Scientist: The target is a phage protein with this sequence: MSEKIAVVYIGPKPVKKDTLTGSRTLFPRLEPVHVDSALAWQLLAFPDVWVRHEELDGVLKKQQQDEQLRQAQQAQEREQLALAEAENSFVVSVGGQDVDLSKLTSARLATLCEAEELNIHKDPKETADAFRVRVREAFRRRVAETEQHGGTD

The starting design, a 67-residue minibinder, is: SENETFEQLLEANKGLMTPKQYLFMLDEFKDMMTMGEKEGEEAAREAMRRAMKIMRRKIKEFAAANQ

The predicted pose of the binder on its target:
Amino acid sequence: MSEKIAVVYIGPKPVKKDTLTGSRTLFPRLEPVHVDSALAWQLLAFPDVWVRHEELDGVLKKQQQDEQLRQAQQAQEREQLALAEAENSFVVSVGGQDVDLSKLTSARLATLCEAEELNIHKDPKETADAFRVRVREAFRRRVAETEQHGGTD
Amino acid sequence: SENETFEQLLEANKGLMTPKQYLFMLDEFKDMMTMGEKEGEEAAREAMRRAMKIMRRKIKEFAAANQ
Repeated sequence: MSEKIAVVYIGPKPVKKDTLTGSRTLFPRLEPVHVDSALAWQLLAFPDVWVRHEELDGVLKKQQQDEQLRQAQQAQEREQLALAEAENSFVVSVGGQDVDLSKLTSARLATLCEAEELNIHKDPKETADAFRVRVREAFRRRVAETEQHGGTD
Repeated sequence: SENETFEQLLEANKGLMTPKQYLFMLDEFKDMMTMGEKEGEEAAREAMRRAMKIMRRKIKEFAAANQ
């Protein structure tokens, strides 16, 4: 009759209040509380919120593994999105100002290339979009070279 | 049914539970939904589906215990 079971609240609150018995019993998160078995079985019907103390380490390990997996997946997705955005962007830096190459005609792209001494000319059979990509890649190469050789030397 | 909200489930079965059991169900549902919502939209939908199944089962248990 006085048998007790150690039950742990694993839900989102810092402290869970006993709403079944009307007592002022409090269940601090992740701390075992010994309760009568009848109450324990009612709580344990909700395994997402209540667990037995002996199960706690396994539940926490699984939650940690699931969180680590989720964070790794989100980091991978964020990296792939950033790579795609960077690869597809036509915004380049010219003299410290951002220039969106997608807003420029082929003639204006050619003028920009000459002004920046890139030595790039549109081929007669090349589309405007293909030329725009080549111009972008030329700016990207120049930035990459500057960053590698931009030390104090 | 599958379109039933938690509020509709509780209202339809209010007479099968004591006031303390009713309040307990509300509190447990909120905790389960909060856990699921922290993990995104898909997780929240799964949490709702699982919570509703658990709630229906627990209501039957309360009804049987109160006979």

Colleague: Every structure and binding effect here is a prediction from modelled interfaces, with nothing measured.

Scientist: What happens with Phe24Leu and Asp31Glu, both in the binder's second helix?

Colleague: Computed binding goes down sharply, and the model cannot place the variant reliably. In the starting design, Phe24 lies against the target's Leu20, Leu43 and Phe46. Asp31 hydrogen-bonds to the target's Tyr9, touches Pro12 and Val49, and forms salt bridges with Lys13 and Lys16. Leucine gives up the ring, and glutamate carries the same charge farther out, so either could spoil the fit.

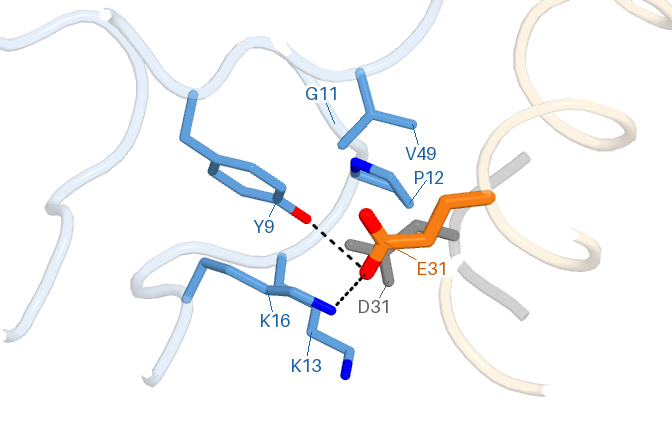
Asp31Glu near the target's Tyr9, Lys13 and Lys16, with the old side chain gray, the new one orange and target residues blue. In every panel, a dashed line is a polar contact in that particular model; some don't hold up in repeat predictions, and the text doesn't count them.

Scientist: How about Phe24Gln with Glu28Asn, a turn along that helix?

Colleague: That ranks lower. Gln24 keeps the target's Leu20 but loses Leu43 and Phe46. Asn28 still touches the target's Phe46 and hydrogen-bonds to Trp50, but lacks glutamate's packing on Trp50 and its salt bridge to Lys16. The binder's Met55 and Lys58 also leave Phe46. Thinner cover over that hydrophobic ring may explain the drop.

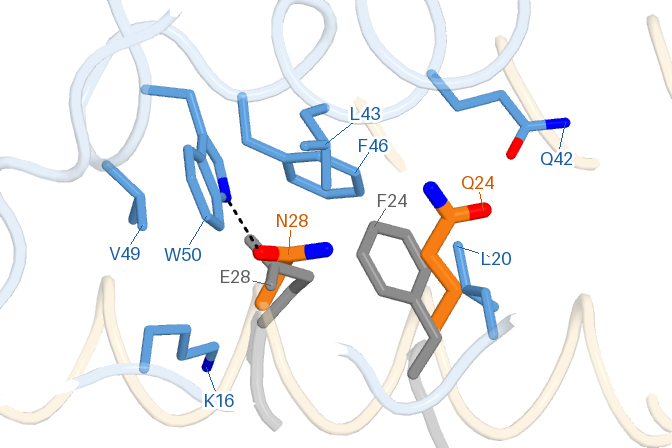
Phe24Gln and Glu28Asn with the target's Lys16, Leu20, Leu43, Phe46 and Trp50.

Scientist: And Leu23Met with Asp31Ser?

Colleague: By the model, it is far less likely to bind, and its position is uncertain. The binder's Leu23 only grazes the target's Thr19, whereas a short, neutral serine at 31 cannot form salt bridges with the target's lysines. That makes Asp31Ser the likelier cause.

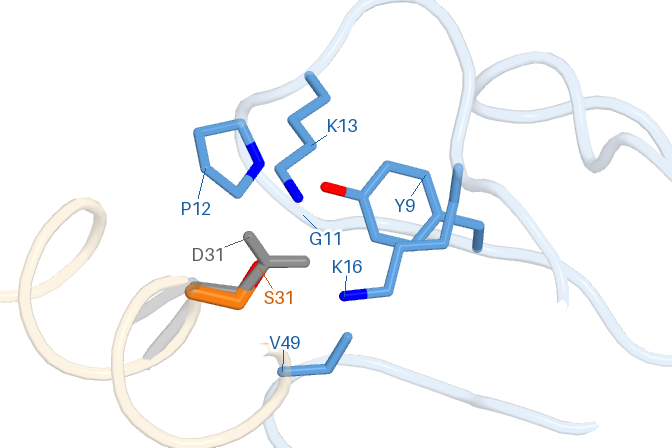
Asp31Ser beside the target's Tyr9, Lys13 and Lys16.

Scientist: What do Met32Phe and Lys38Tyr do, farther along the second helix?

Colleague: The predicted effect is strongly negative, with no dependable binding arrangement. Met32 normally rests on the target's Phe46, while Lys38 just brushes Pro12. Both flexible chains become rigid rings, which may be harder to accommodate.

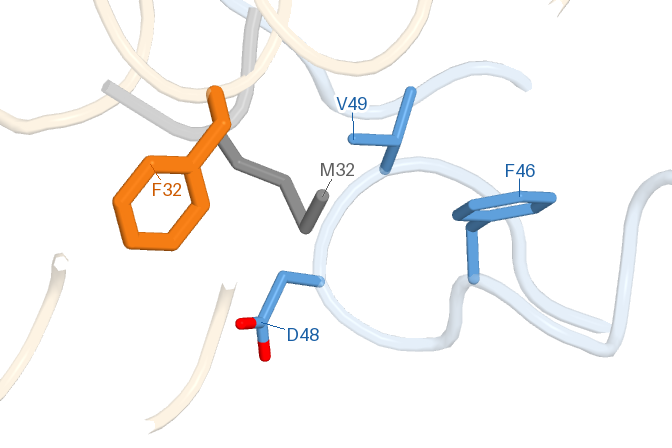
Met32Phe with the target's Phe46, Asp48 and Val49.

Scientist: Suppose the second helix takes Met25Tyr and Asp31Arg.

Colleague: The variant ranks far lower, and the model settles on no clear complex. Tyrosine replaces a methionine that touches the target's Phe46. Arginine puts a positive charge where aspartate pairs with the target's Lys13 and Lys16, so repulsion is plausible.

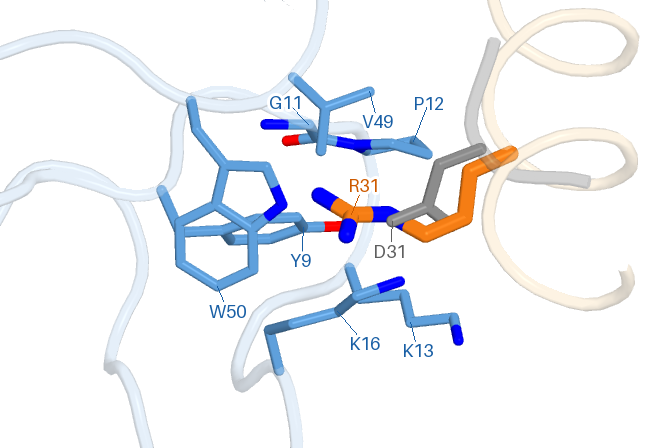
Asp31Arg near the target's Tyr9, Lys13, Lys16 and Trp50.

Scientist: What about Asp27Gly together with Asp31Val?

Colleague: They are predicted to be very harmful, leaving the binder without a trustworthy placement. These aspartates sit a turn apart, and both pair with the target's Lys13 and Lys16. The changes strip that acidic patch, and glycine and valine may also weaken the helix.

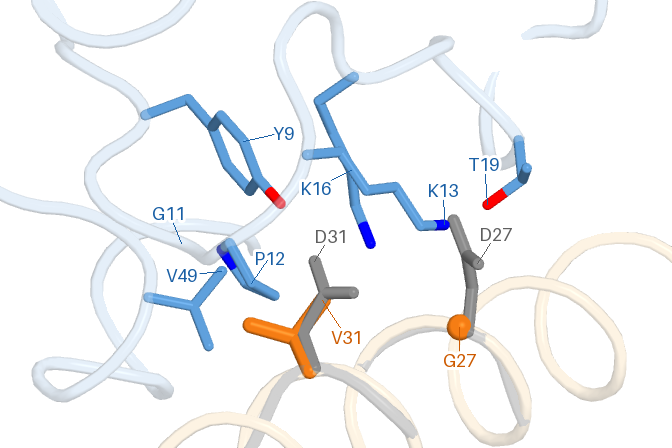
Asp27Gly and Asp31Val with the target's Tyr9, Lys13 and Lys16.

Scientist: In the third helix, how do Lys58Tyr and Phe62Tyr fare?

Colleague: Computed binding falls a long way, and the docking becomes unreliable. The binder's Lys58 lies along the target's Ala45 and Phe46, and Phe62 hardly reaches Gln42. A ring might fit poorly where lysine's slender chain runs, but the added hydroxyl at 62 could matter too.

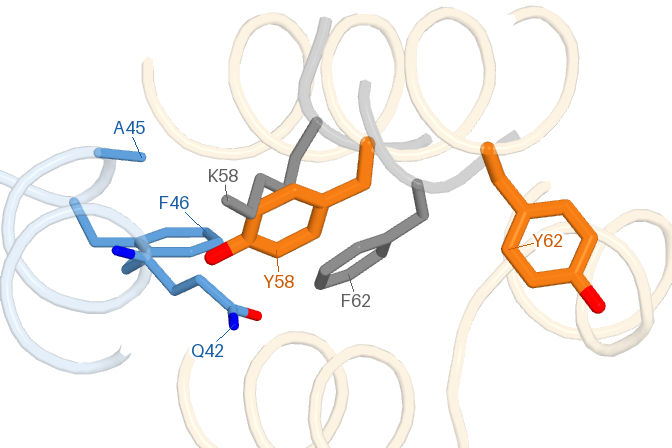
Lys58Tyr and Phe62Tyr by the target's Gln42, Ala45 and Phe46.

Scientist: And Lys20Gly with Phe24Leu in the second helix?

Colleague: This variant is much less likely to bind, by the model, which finds no convincing fit. The binder's Lys20 only skims the target's stretch from Thr19 to Gly22, though glycine could loosen the helix. Phe24Leu has now accompanied large drops with different partners, hinting that leucine replaces the ring poorly.

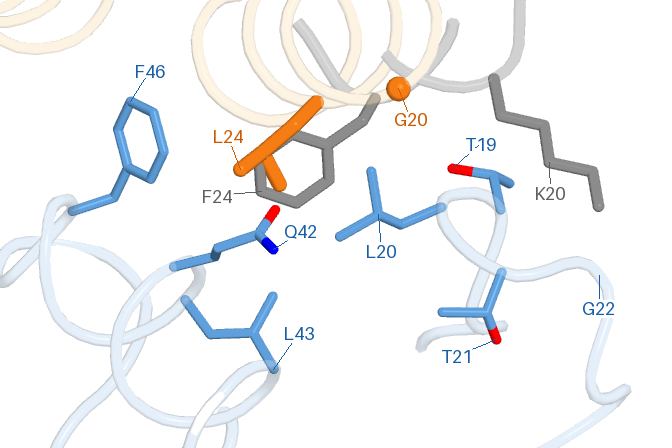
Lys20Gly and Phe24Leu with the target's Thr19, Leu20, Leu43 and Phe46.

Scientist: What comes of Met25Val and Arg50Pro?

Colleague: The pair ranks much lower, with no reliable structure for the complex. Valine has less reach than the methionine touching the target's Phe46. Proline removes the side chain that pairs with the target's Asp48 and probably distorts the binder's third helix.

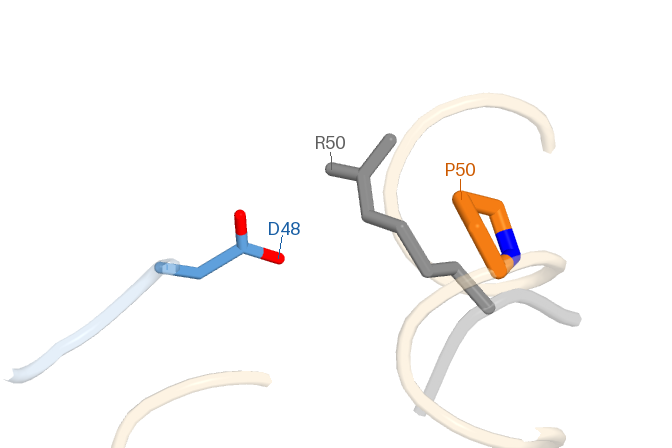
Arg50Pro next to the target's Asp48.

Scientist: How about Arg50Gln and Lys58Glu in that helix?

Colleague: Computed binding goes down. The binder also docks differently. Gln50 has no lasting contact in place of the salt bridge to the target's Asp48. Glu58, no longer on the target's Ala45 and Phe46, pairs with its Lys17 and Arg24 and touches Thr19. Those new salt bridges apparently don't make up for the original arrangement.

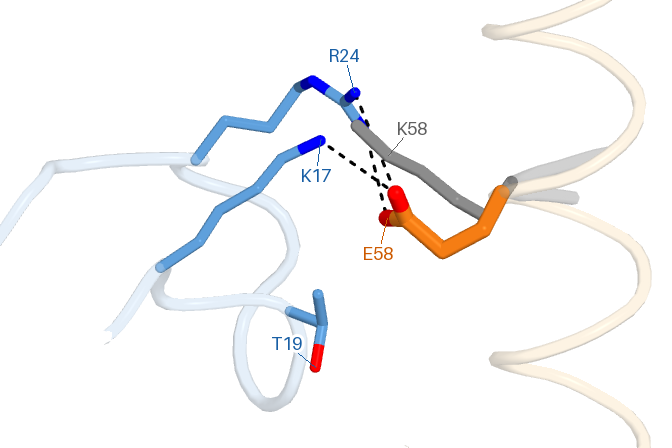
Lys58Glu with the target's Lys17, Thr19 and Arg24.

Scientist: What do the predictions say for Asp27Tyr with Asp31Glu?

Colleague: Their effect is heavily negative, and the binder's placement is unresolved. Tyrosine removes an acid facing the target's Lys13 and Lys16. Glutamate preserves the charge at 31, yet both variants containing it drop steeply, so length may matter as well.

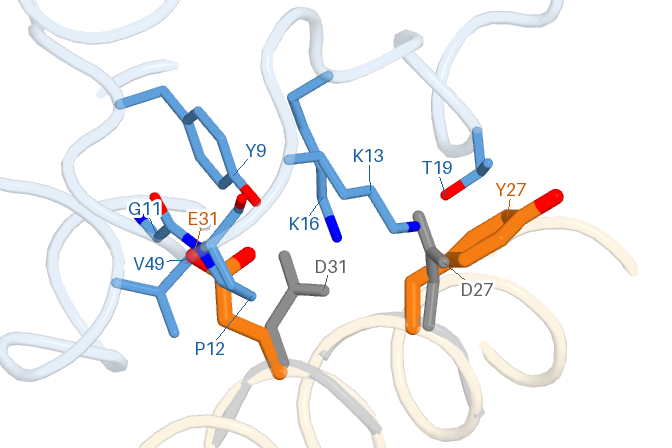
Asp27Tyr and Asp31Glu near the target's Tyr9, Lys13 and Lys16.

Scientist: And the neighbouring changes Leu23Glu and Phe24His?

Colleague: By the model, this variant is more likely to bind, and it replaces the start as the working design. Glu23 gives up leucine's faint touch on the target's Thr19. His24 loses the target's Leu43 but holds Leu20 and Phe46, and the binder's Lys58 gains a hydrogen bond to the target's Gln42. Histidine may suit this site as a flat ring with some polarity, while glutamate may be more comfortable in solvent than leucine. Their contributions can't be separated.

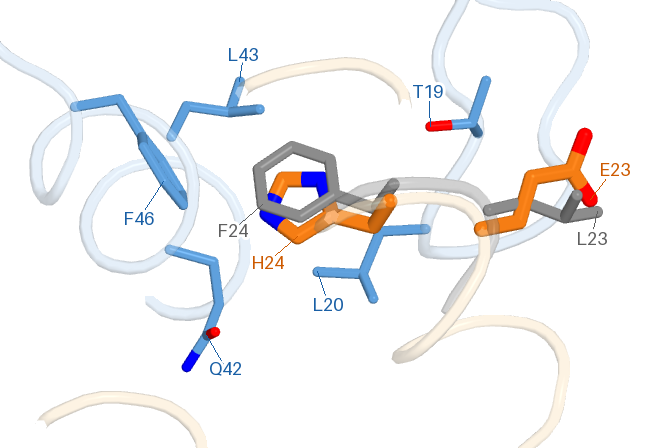
Leu23Glu and Phe24His with the target's Thr19, Leu20, Leu43 and Phe46.

Scientist: From there, what about His24Gln and Met32Ile?

Colleague: It ranks lower than the working design. Gln24 again touches the target's Leu20 and misses Phe46. Met32 now lies against the target's Asp48, as does its isoleucine replacement, and the binder's Met35 picks up the target's Val49. The recurring loss of Phe46 suggests that a ring matters at 24, though isoleucine may contribute.

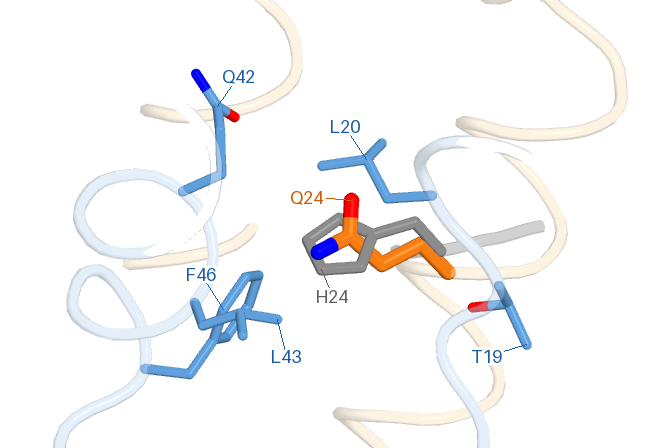
His24Gln beside the target's Thr19, Leu20 and Phe46.

Scientist: How do Asp31Leu and Phe62Val compare?

Colleague: Together they are predicted to be severely harmful, and no credible complex emerges. Leucine is near aspartate in size but cannot hydrogen-bond to the target's Tyr9 or pair with its lysines. The binder's Phe62 makes only glancing contact with the target's Gln42, though shrinking it could affect the binder's own packing.

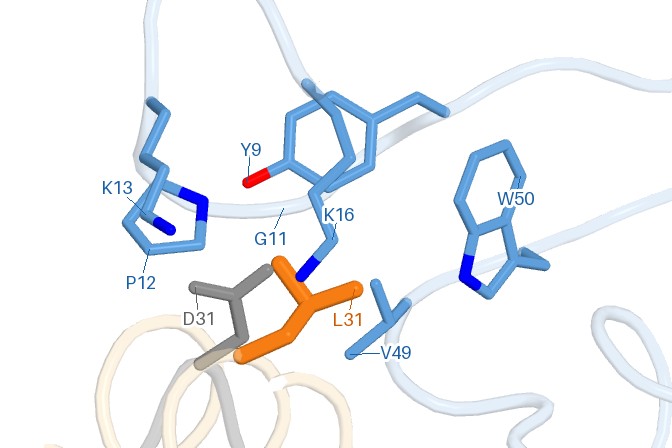
Asp31Leu with the target's Tyr9, Pro12, Lys13 and Lys16.

Scientist: What happens with Met35Tyr in the second helix and Met55Gln in the third?

Colleague: Computed binding drops steeply, with the docking left in doubt. Met35 fits against the target's loop at Gly11 and Pro12, where a stiff ring may be awkward. Met55 scarcely touches the target's Phe46 in the working design, but a polar replacement could disturb packing between the binder's helices.

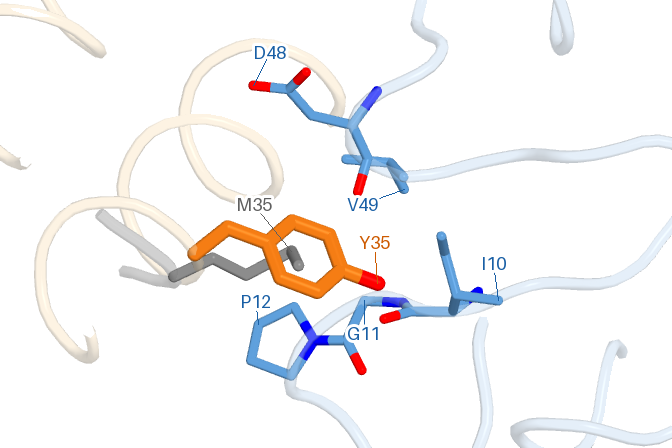
Met35Tyr by the target's Gly11, Pro12 and Asp48.

Scientist: And Asp31Leu paired with Met35Trp?

Colleague: That ranks far below the working design, again without a secure placement. Leucine removes aspartate's polar bonds to the target, and tryptophan brings a still larger ring to the target's Gly11 and Pro12. Each echoes an earlier loss, so neither can be singled out.

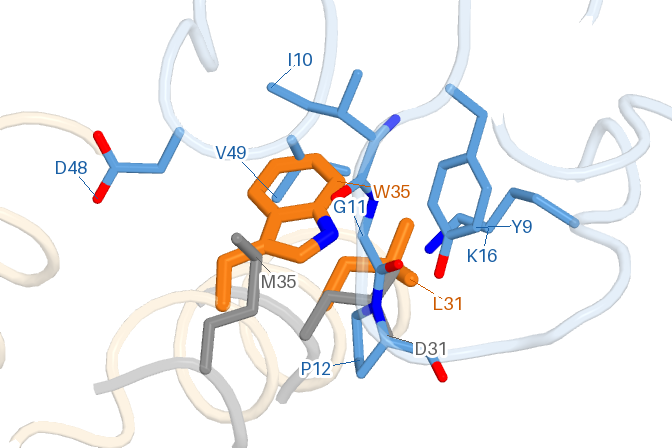
Asp31Leu and Met35Trp with the target's Tyr9, Gly11, Pro12 and Lys16.

Scientist: What about Asn13Leu in the first helix, with Glu28Asn?

Colleague: The predicted effect is positive, and this becomes the working design. Binder position 13 makes no persistent target contact before or after, so leucine may act through the fold. Asn28 gives up the salt bridge to the target's Lys16 but keeps the Phe46 contact and the hydrogen bond to Trp50. The binder's Met25 and Phe29 gain contact with Phe46, and His24 hydrogen-bonds to the target's Thr19. Meanwhile Asp31 loses its salt bridge to the target's Lys13, and Lys58 its bond to Gln42.

The shorter side chain may let the helix settle around Phe46. Still, Glu28Asn also appeared with Phe24Gln in a lower-ranking variant, so it can't be credited alone.

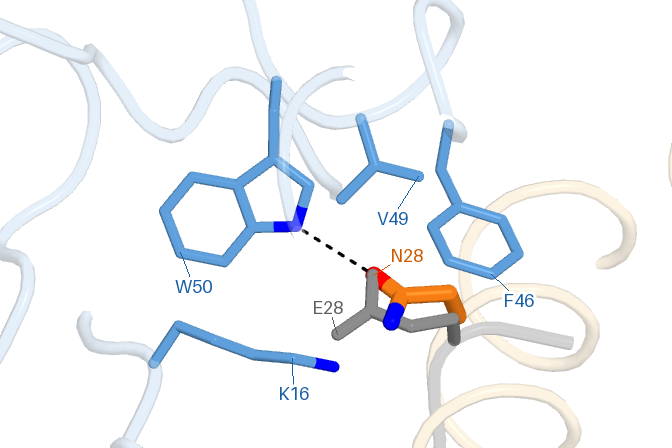
Glu28Asn with the target's Lys16, Phe46, Val49 and Trp50.

Scientist: And Gln8Glu in the first helix with Pro19Glu in the second?

Colleague: They are predicted to be harmless, with the rank about the same, and are not carried forward. Neither position holds a contact with the target before or after, which fits the lack of effect.

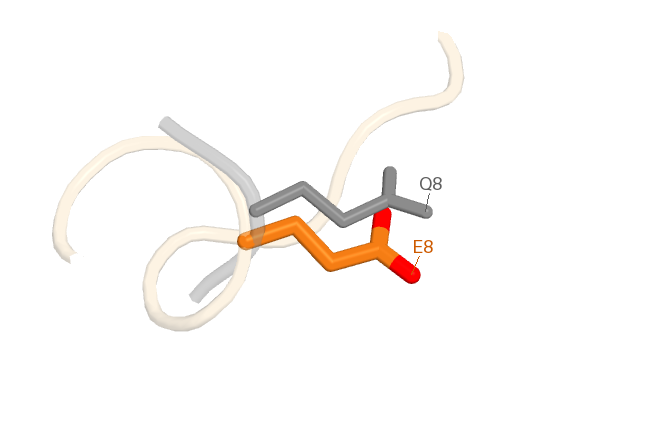
Gln8Glu, with no target residue near enough to be drawn.

Scientist: Which design comes out best overall?

Colleague: The one carrying Asn13Leu, Leu23Glu, Phe24His and Glu28Asn. It ranks far above the start, and the model is confident in its interface. Its sequence is: SENETFEQLLEALKGLMTPKQYEHMLDNFKDMMTMGEKEGEEAAREAMRRAMKIMRRKIKEFAAANQ

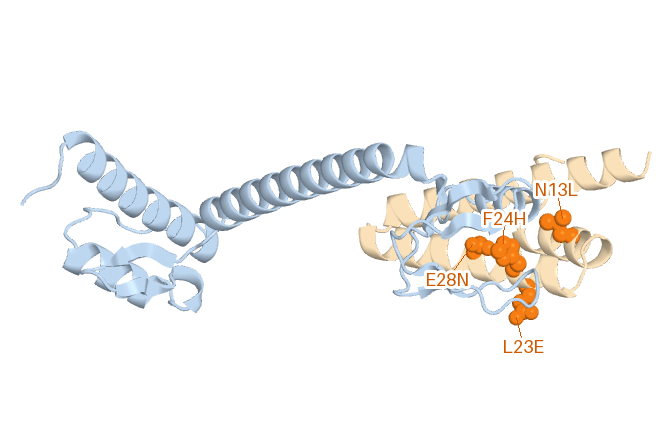
The final complex, with the target pale blue, the binder pale orange and the side chains that differ from the start as orange spheres.

Scientist: So what does this target want from a binder?

Colleague: The predictions favor close cover of the target's Phe46, supplied by the binder's His24, Met25, Asn28, Phe29, Ile54 and Lys58. At 24 they favor a ring, with histidine also bonding to the target's Thr19. At 28 they favor a side chain that hydrogen-bonds to the target's Trp50, and it needn't be charged.

They also favor aspartates at 27 and 31, facing the target's lysines, with Asp31 bonded to Tyr9. The binder's Thr34 and flexible Met35 cover the target's Pro12, and Met32 rests on Asp48. Around these, the binder's Arg50 pairs with the target's Asp48, Glu39 pairs with Arg70, and Arg57 bonds to the backbone of Ala45.

The changes always come in pairs, so individual causes remain inferences. With that caution, the predictions argue against replacing Asp31, even with glutamate, and against leucine or glutamine at 24. They also disfavor bulky rings at 32, 35 or 58, losing Asp27 or Arg50, an acid at 58, and glycine or proline within the contacting helices.